Side-chain edits in a minibinder directed at a lipoyl domain

An aspartate on a strand of the target, flanked by binder arginines in the starting model, was the most distinctive residue of the site. The target was a lipoyl domain-containing protein from Pseudomonadota, possibly one domain of the full protein, and the binder was a helical minibinder of 94 residues.

Target sequence: MSAVSLNVDAWKDIDPATEALVDKWLVAEGAAVRAGQVLANVVLVKSNMDVVAPASGRLERILVKPGETFGKGKPIAELKESA

Starting binder sequence: SEELEEEFEERGYRYYIRLIIKFLRRNGLSDEEIAKAVVYAAGELGEPVSEEEAREIIEAVRGEELSEEEYRDFRRFLRNERARRIFVGALRIL

Predicted structure:
Amino acid sequence: MSAVSLNVDAWKDIDPATEALVDKWLVAEGAAVRAGQVLANVVLVKSNMDVVAPASGRLERILVKPGETFGKGKPIAELKESA
Amino acid sequence: SEELEEEFEERGYRYYIRLIIKFLRRNGLSDEEIAKAVVYAAGELGEPVSEEEAREIIEAVRGEELSEEEYRDFRRFLRNERARRIFVGALRIL
Repeated sequence: MSAVSLNVDAWKDIDPATEALVDKWLVAEGAAVRAGQVLANVVLVKSNMDVVAPASGRLERILVKPGETFGKGKPIAELKESA
Repeated sequence: SEELEEEFEERGYRYYIRLIIKFLRRNGLSDEEIAKAVVYAAGELGEPVSEEEAREIIEAVRGEELSEEEYRDFRRFLRNERARRIFVGALRIL
């Protein structure tokens, strides 16, 4: 099981307590995904960013839904890696 | 989005414009950036304002922080898909 998260480098020069917003999920829970596939669009401050799959596998669970926020380093989904 | 319209009838569109201003200021955006976002968002919410009026609203809430209740209201606003499209759209024009 791998964590899907926004790279913590996104908070470079930003107050580390600042939360990001999940805008959209582009893939449903349970869907097969490939490494590098864009899974979600998020917003931190004024920057629109993509969160990508860290590996190929299945998007097992979405932890942070559209319109919800998350802190630096927090997973927004769980990925079950395929072999 | 009847839920969003009902919320606006109770609190008014200006309440949520003020929340957008306070949130963006908390996140370090300049008054110029916030004014552009407000013009866009207010227009999309059906209460268009000029850039001059947006700057007046920004000045009217200067020094005010988001309260816990206001932050909860803002997060609820963003859970509505139309409201979120408007907010994210305002950021995209910057």

All structures and changes in binding were computed predictions, and none was measured.

At the start, binder Arg84 and Arg85 formed salt bridges with that aspartate, target Asp23. Binder Leu78 and Phe87 rested against target Leu21, and binder Glu33 paired with target Lys46. Each design was made by editing the running best, the binder with the best predicted binding up to that point.

1. A41V left the binder with about the same predicted affinity as the starting design. Position 41, in binder helix 3, made no persistent contact with the target as either alanine or valine, so the added methyl groups apparently had nothing to engage. The edit was not kept.

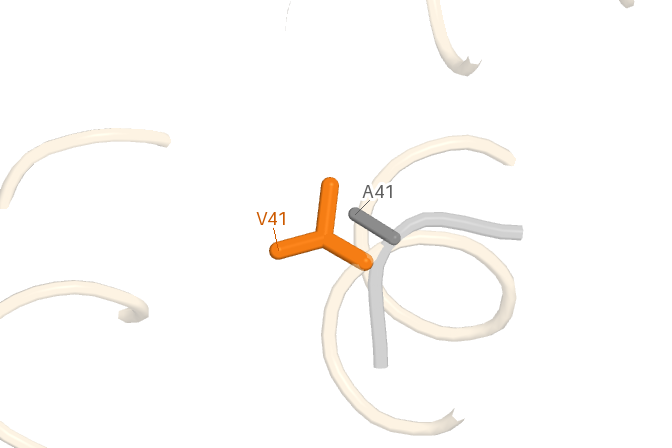
Close-up of A41V, with the old side chain in gray and the new one in orange; target residues, blue in the close-ups, were too distant to be drawn here. Dashes in these pictures mark polar contacts in a single prediction; some don't hold up in repeat predictions, and the text doesn't count them.

2. F23W was likely, relative to the running best, to be neutral for binding. Neither phenylalanine nor the larger tryptophan maintained a contact with the target from this position in binder helix 2. The starting design remained the running best.

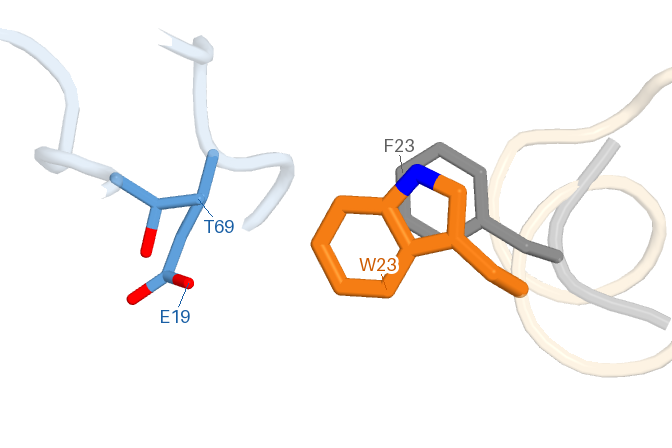
Close-up of F23W with target Glu19 and Thr69.

3. With V88R included, the binder was predicted to underperform the running best by a wide margin. Val88, in binder helix 6, had lain against target Asp23 and Val43, whereas the arginine variant could not be placed reliably on the target. Although a nearby aspartate might seem to invite arginine, a long, charged side chain probably fitted poorly where a compact one had covered target Val43. Valine was retained.

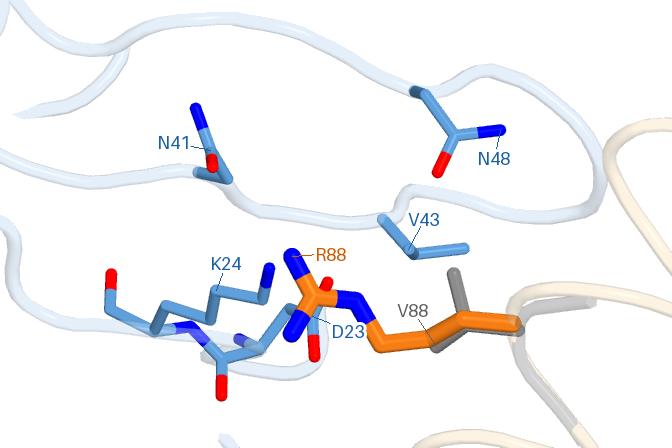
Close-up of V88R, overlaid on the earlier design's pose, with target Asp23, Lys24, Asn41, Val43 and Asn48.

4. L4I was computed to be neutral for binding. The residue lay in a loop near the binder's N terminus and had no lasting contact with the target before or after this exchange of hydrophobic isomers. The edit was not carried forward.

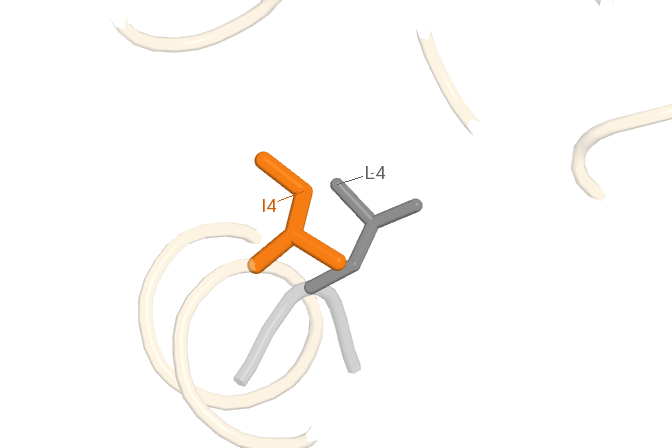
Close-up of L4I, with no target residue near enough to be drawn.

5. When L91F was made, predicted binding to the target was poorer. Leu91, in binder helix 6, had only grazed target Val43, Val45 and Lys46, and phenylalanine pressed more fully against the same residues. More contact thus brought no benefit, possibly because the rigid ring suited the shape of this patch less well. Leucine stayed.

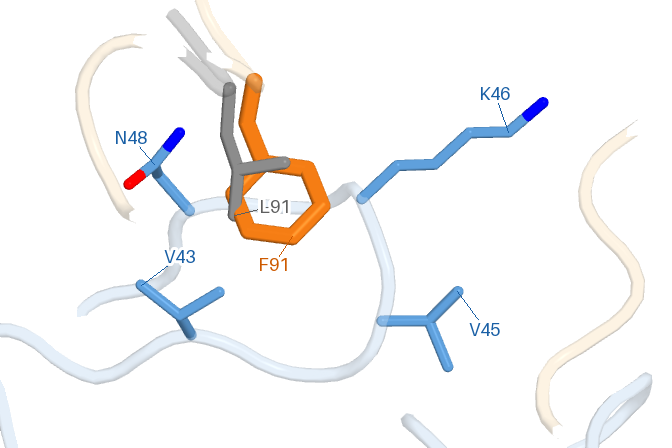
Close-up of L91F with target Val43, Val45, Lys46 and Asn48.

6. R92Y left the design an equally good binder in the prediction. Arg92, in binder helix 6, had brushed target Asp23 and Asn48, and tyrosine kept only a marginal contact with Asn48. Neither side chain was closely engaged, which may explain why losing the positive charge mattered little. The running best was unchanged.

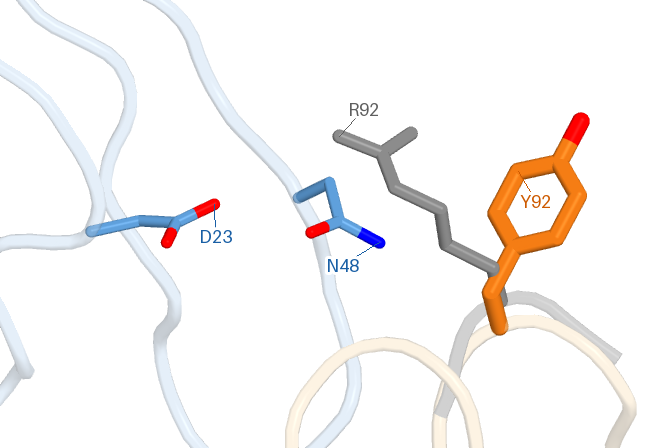
Close-up of R92Y with target Asp23 and Asn48.

7. R79S was predicted, relative to the running best, to be beneficial for binding. Arg79, in binder helix 5, had leaned on target Gly67, while serine only skimmed target Pro66 and Gly67. No new bond accounted for the gain, but a short side chain may have let the helix settle more easily beside this stretch of target backbone. R79S was carried forward in the new running best.

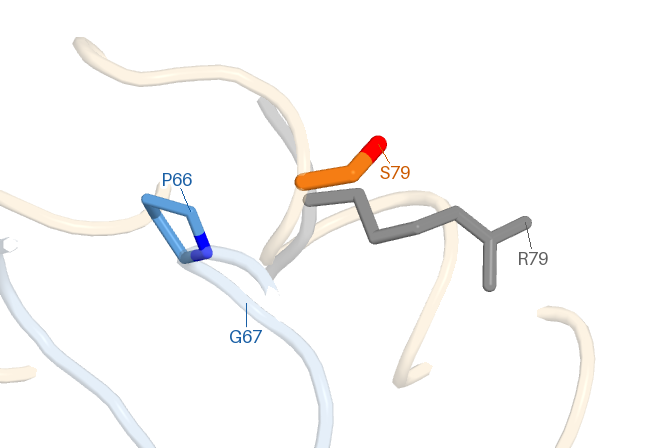
Close-up of R79S with target Pro66 and Gly67.

8. With R84K included, the binder was expected to fall far short of the running best. Arg84, in binder helix 6, had formed a salt bridge with target Asp23, donated a hydrogen bond to its backbone and lain against both Asp23 and target Pro66. The lysine variant had no well-defined binding position. Since lysine preserved the charge, the loss suggested a need for arginine's flat guanidinium group, which can bond in several directions at once. The edit was dropped.

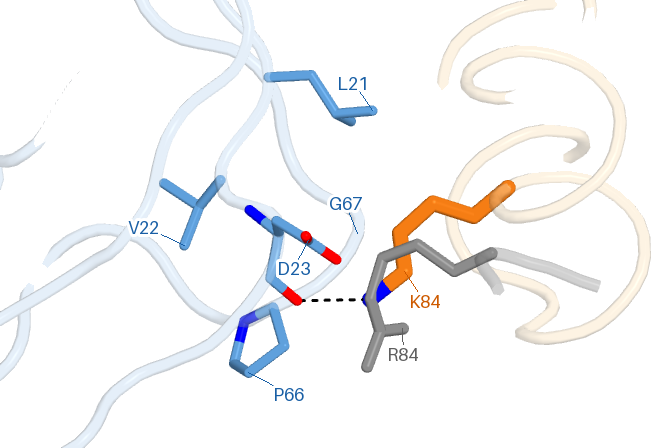
Close-up of R84K with target Leu21, Val22, Asp23, Pro66 and Gly67.

9. E33F+V88I+L91Y was strongly unfavorable for predicted binding. In the running best, Glu33 of binder helix 3 had formed a salt bridge with target Lys46, binder Leu91 had rested on the same lysine, and binder Val88 had contacted target Asp23. No dependable arrangement of the complex emerged after the edits. The lost charge pair or the added bulk on helix 6 could have been responsible, but no edit was tested alone. None was kept.

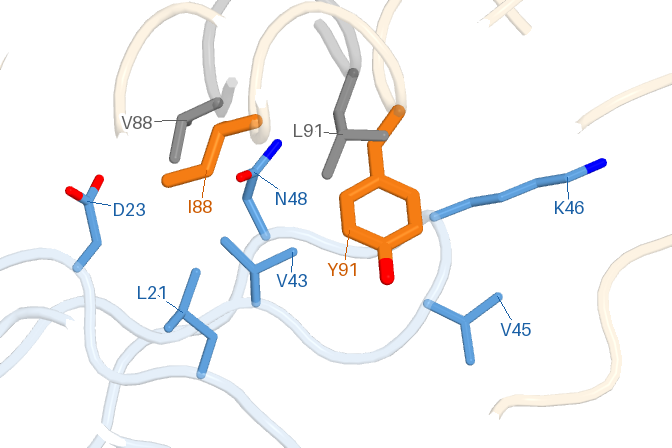
Close-up of V88I+L91Y with target Leu21, Asp23, Val43, Val45, Lys46 and Asn48.

10. When R84Y was made, binding was predicted to be far poorer. The hold of binder Arg84 on target Asp23 and Pro66 gave way to an uncertain placement of the binder. Tyrosine offered a flat group without the charge, as lysine had offered the charge without the flat group, so the position appeared to need both. Arginine was retained.

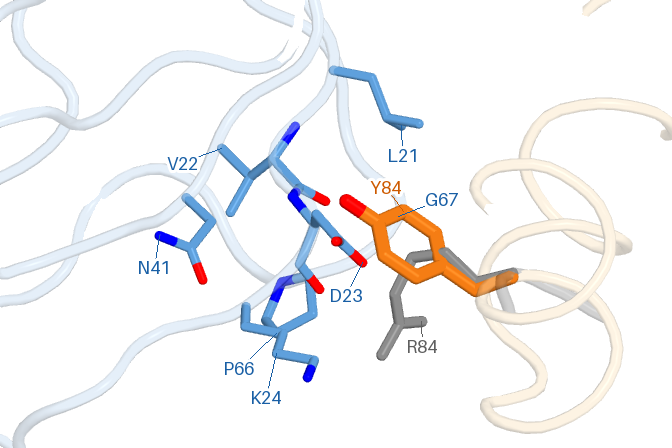
Close-up of R84Y, overlaid on the earlier design's pose, with target residues including Leu21, Asp23 and Pro66.

11. Y71R made the design a stronger predicted binder. Tyr71, in binder helix 5, had been hydrogen bonded to Glu19 in a target loop, and arginine replaced that bond with a salt bridge. Contacts also appeared elsewhere, as binder Phe23, Asn27 and Leu29 came to rest on target Thr69, Thr18 and Val45, respectively. Matching the glutamate's charge may have drawn this side of the binder closer. Y71R joined R79S in the running best.

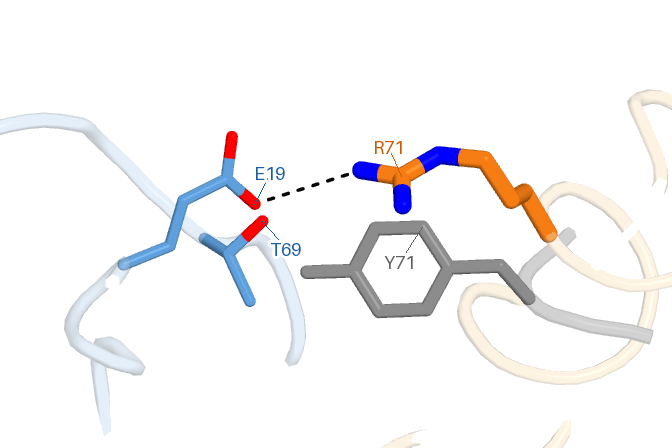
Close-up of Y71R with target Glu19 and Thr69.

12. R75Y was predicted, relative to the running best, to be highly detrimental to binding. Arg75, in binder helix 5, had lain along target Glu68 and formed a salt bridge with it. Tyrosine instead contacted the neighboring target Thr69 and made a hydrogen bond there. That neutral interaction apparently could not make up for leaving the glutamate without its positive partner, and the edit was discarded.

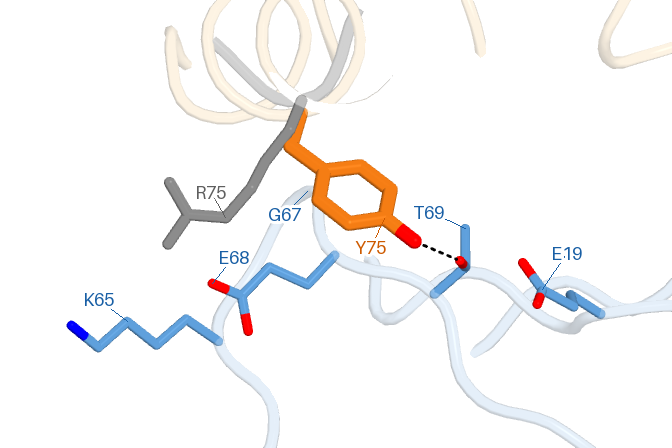
Close-up of R75Y with target Glu19, Lys65, Gly67, Glu68 and Thr69.

13. With E5P included, the binder was expected to outbind the running best. Position 5, in the loop near the binder's N terminus, had no stable contact with the target as glutamate or as proline, so the contacts did not explain the gain. Proline restricts the backbone and here removed a negative charge, either of which might have acted indirectly. E5P was carried forward.

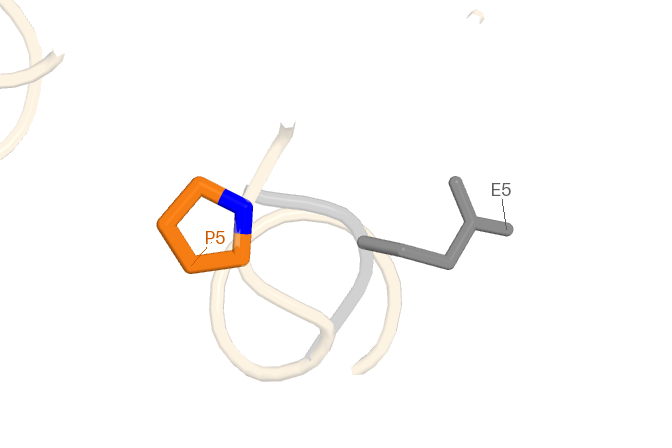
Close-up of E5P, with the old binder overlaid on the new pose and no target residue near enough to be drawn.

14. L29M was unfavorable for modelled binding. Leu29, in a binder loop, had only lightly touched target Val45 in the running best, whereas methionine lay against both Val45 and target Lys46. As with L91F, fuller contact with this target loop accompanied a poorer prediction. The longer, more flexible side chain may have been harder to accommodate, although the contacts alone gave no clear cause. Leucine was retained.

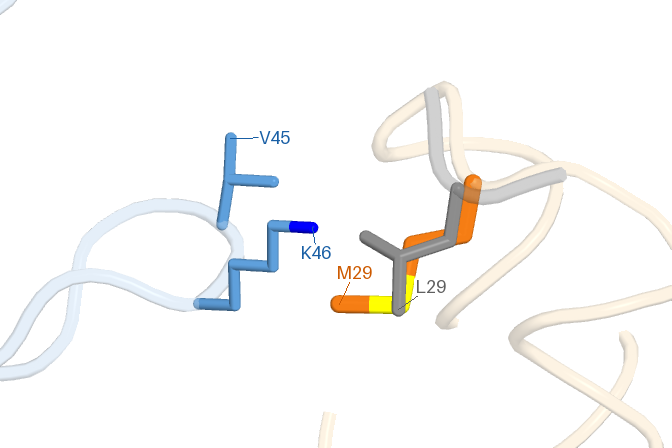
Close-up of L29M with target Val45 and Lys46.

15. When I20G+G89N+R92N was made, predicted binding to the target was better. Binder positions 20, in helix 2, and 89, in helix 6, had no sustained target contact before or after. At binder position 92, arginine's glancing contacts with target Asp23 and Asn48 were replaced by a hydrogen bond from asparagine to Asn48. An amide can both donate and accept such bonds, which made this a plausible source of the gain, but indirect effects of the other edits could not be excluded. All three were carried forward.

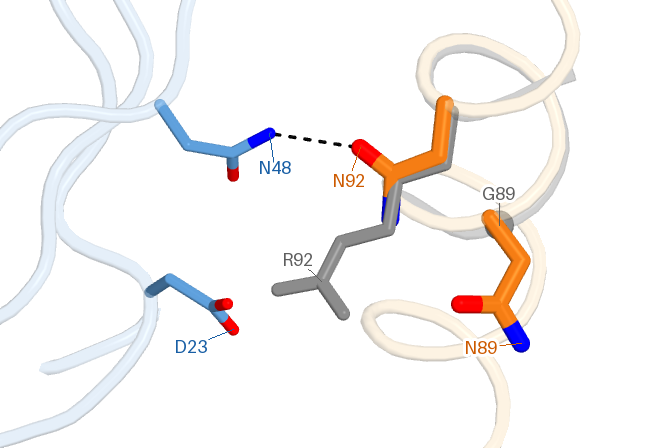
Close-up of G89N+R92N with target Asp23 and Asn48.

16. L91T left the design a weaker predicted binder. Binder Leu91 had made faint contact with target Val43 and Val45, while threonine sat against target Lys46 instead. Both this smaller, polar residue and the larger phenylalanine had now fared worse, suggesting that a medium-sized aliphatic side chain best matched the target valines. The edit was not kept.

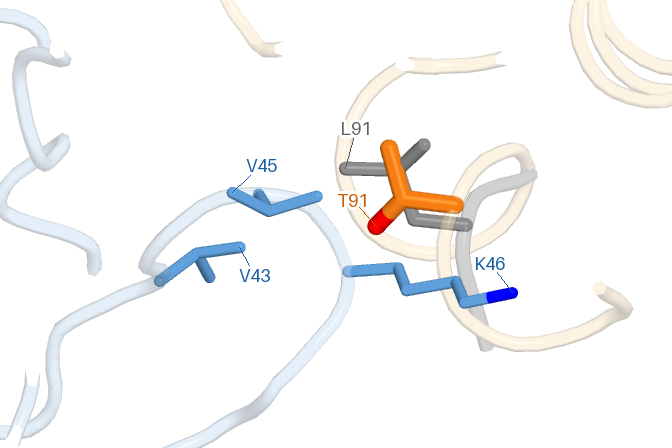
Close-up of L91T with target Val43, Val45 and Lys46.

17. F23M+R71L+R75Y was computed, relative to the running best, to be severely detrimental to binding. Binder Phe23 had rested on target Thr69, but methionine merely grazed target Val45. Leucine at binder position 71 lost the salt bridge to target Glu19. At binder position 75, tyrosine gave up contact with target Glu68 to lie against target Thr69 and hydrogen bond to the Glu19 backbone. Binder Leu29, Arg84 and Val88 also lost their packing against target Val45, Pro66 and Val43, respectively. R75Y alone had already caused a large predicted loss in design 12, so the shares of the other edits remained unknown. All three were dropped.

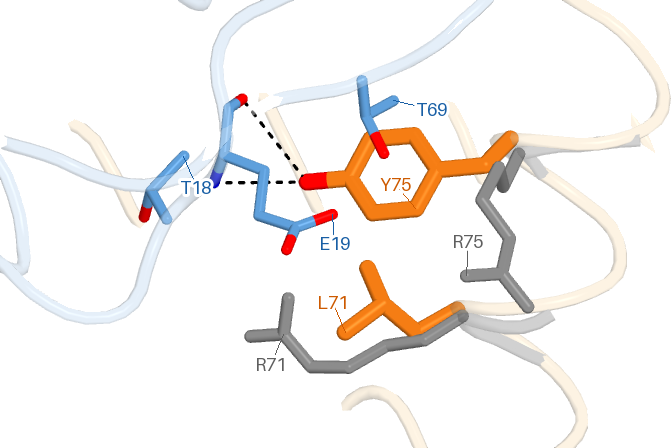
Close-up of R71L+R75Y, with the old binder overlaid on the new pose, showing target Thr18, Glu19 and Thr69.

The overall best was design 15, which carried E5P+I20G+Y71R+R79S+G89N+R92N. It was predicted to bind far better than the starting design, and its interface was modelled with confidence.

Final binder sequence: SEELPEEFEERGYRYYIRLGIKFLRRNGLSDEEIAKAVVYAAGELGEPVSEEEAREIIEAVRGEELSEEERRDFRRFLSNERARRIFVNALNIL

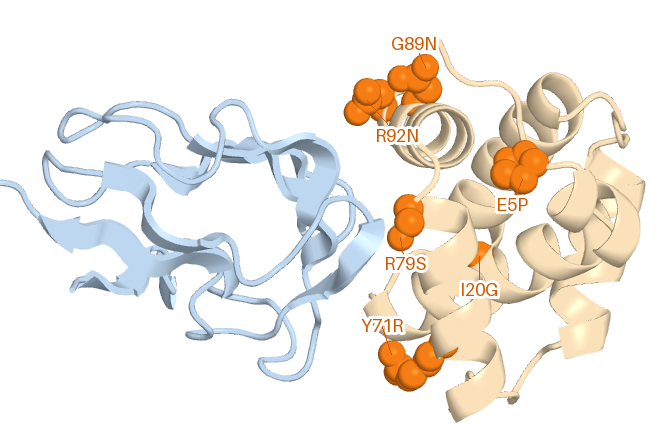
The whole final complex, with the target in pale blue, the binder in pale orange and the side chains that differed from the start as orange spheres.

Taken together, the predictions favored a binder that met the target's acidic residues with arginines: Arg84 at target Asp23, Arg71 at target Glu19 and Arg75 beside target Glu68. Binder Arg85 also paired with target Asp23, and binder Glu33 with target Lys46, although neither was tested individually. Nonpolar contact came from the unedited binder Leu78 and Phe87 on target Leu21, and from binder Phe23 on target Thr69. Around target Val43 and Val45, the predictions preferred branched aliphatic side chains, namely binder Val88, Leu29 and Leu91. They also favored a small serine at binder position 79, near target Gly67, and, as part of a combined change, asparagine at binder position 92, facing target Asn48.

The changes to avoid, by these predictions, were chiefly lysine or tyrosine at binder position 84, tyrosine at 75 and arginine at 88. Phenylalanine or threonine at binder position 91 and methionine at 29 were also disfavored, even though each made close contact with the target.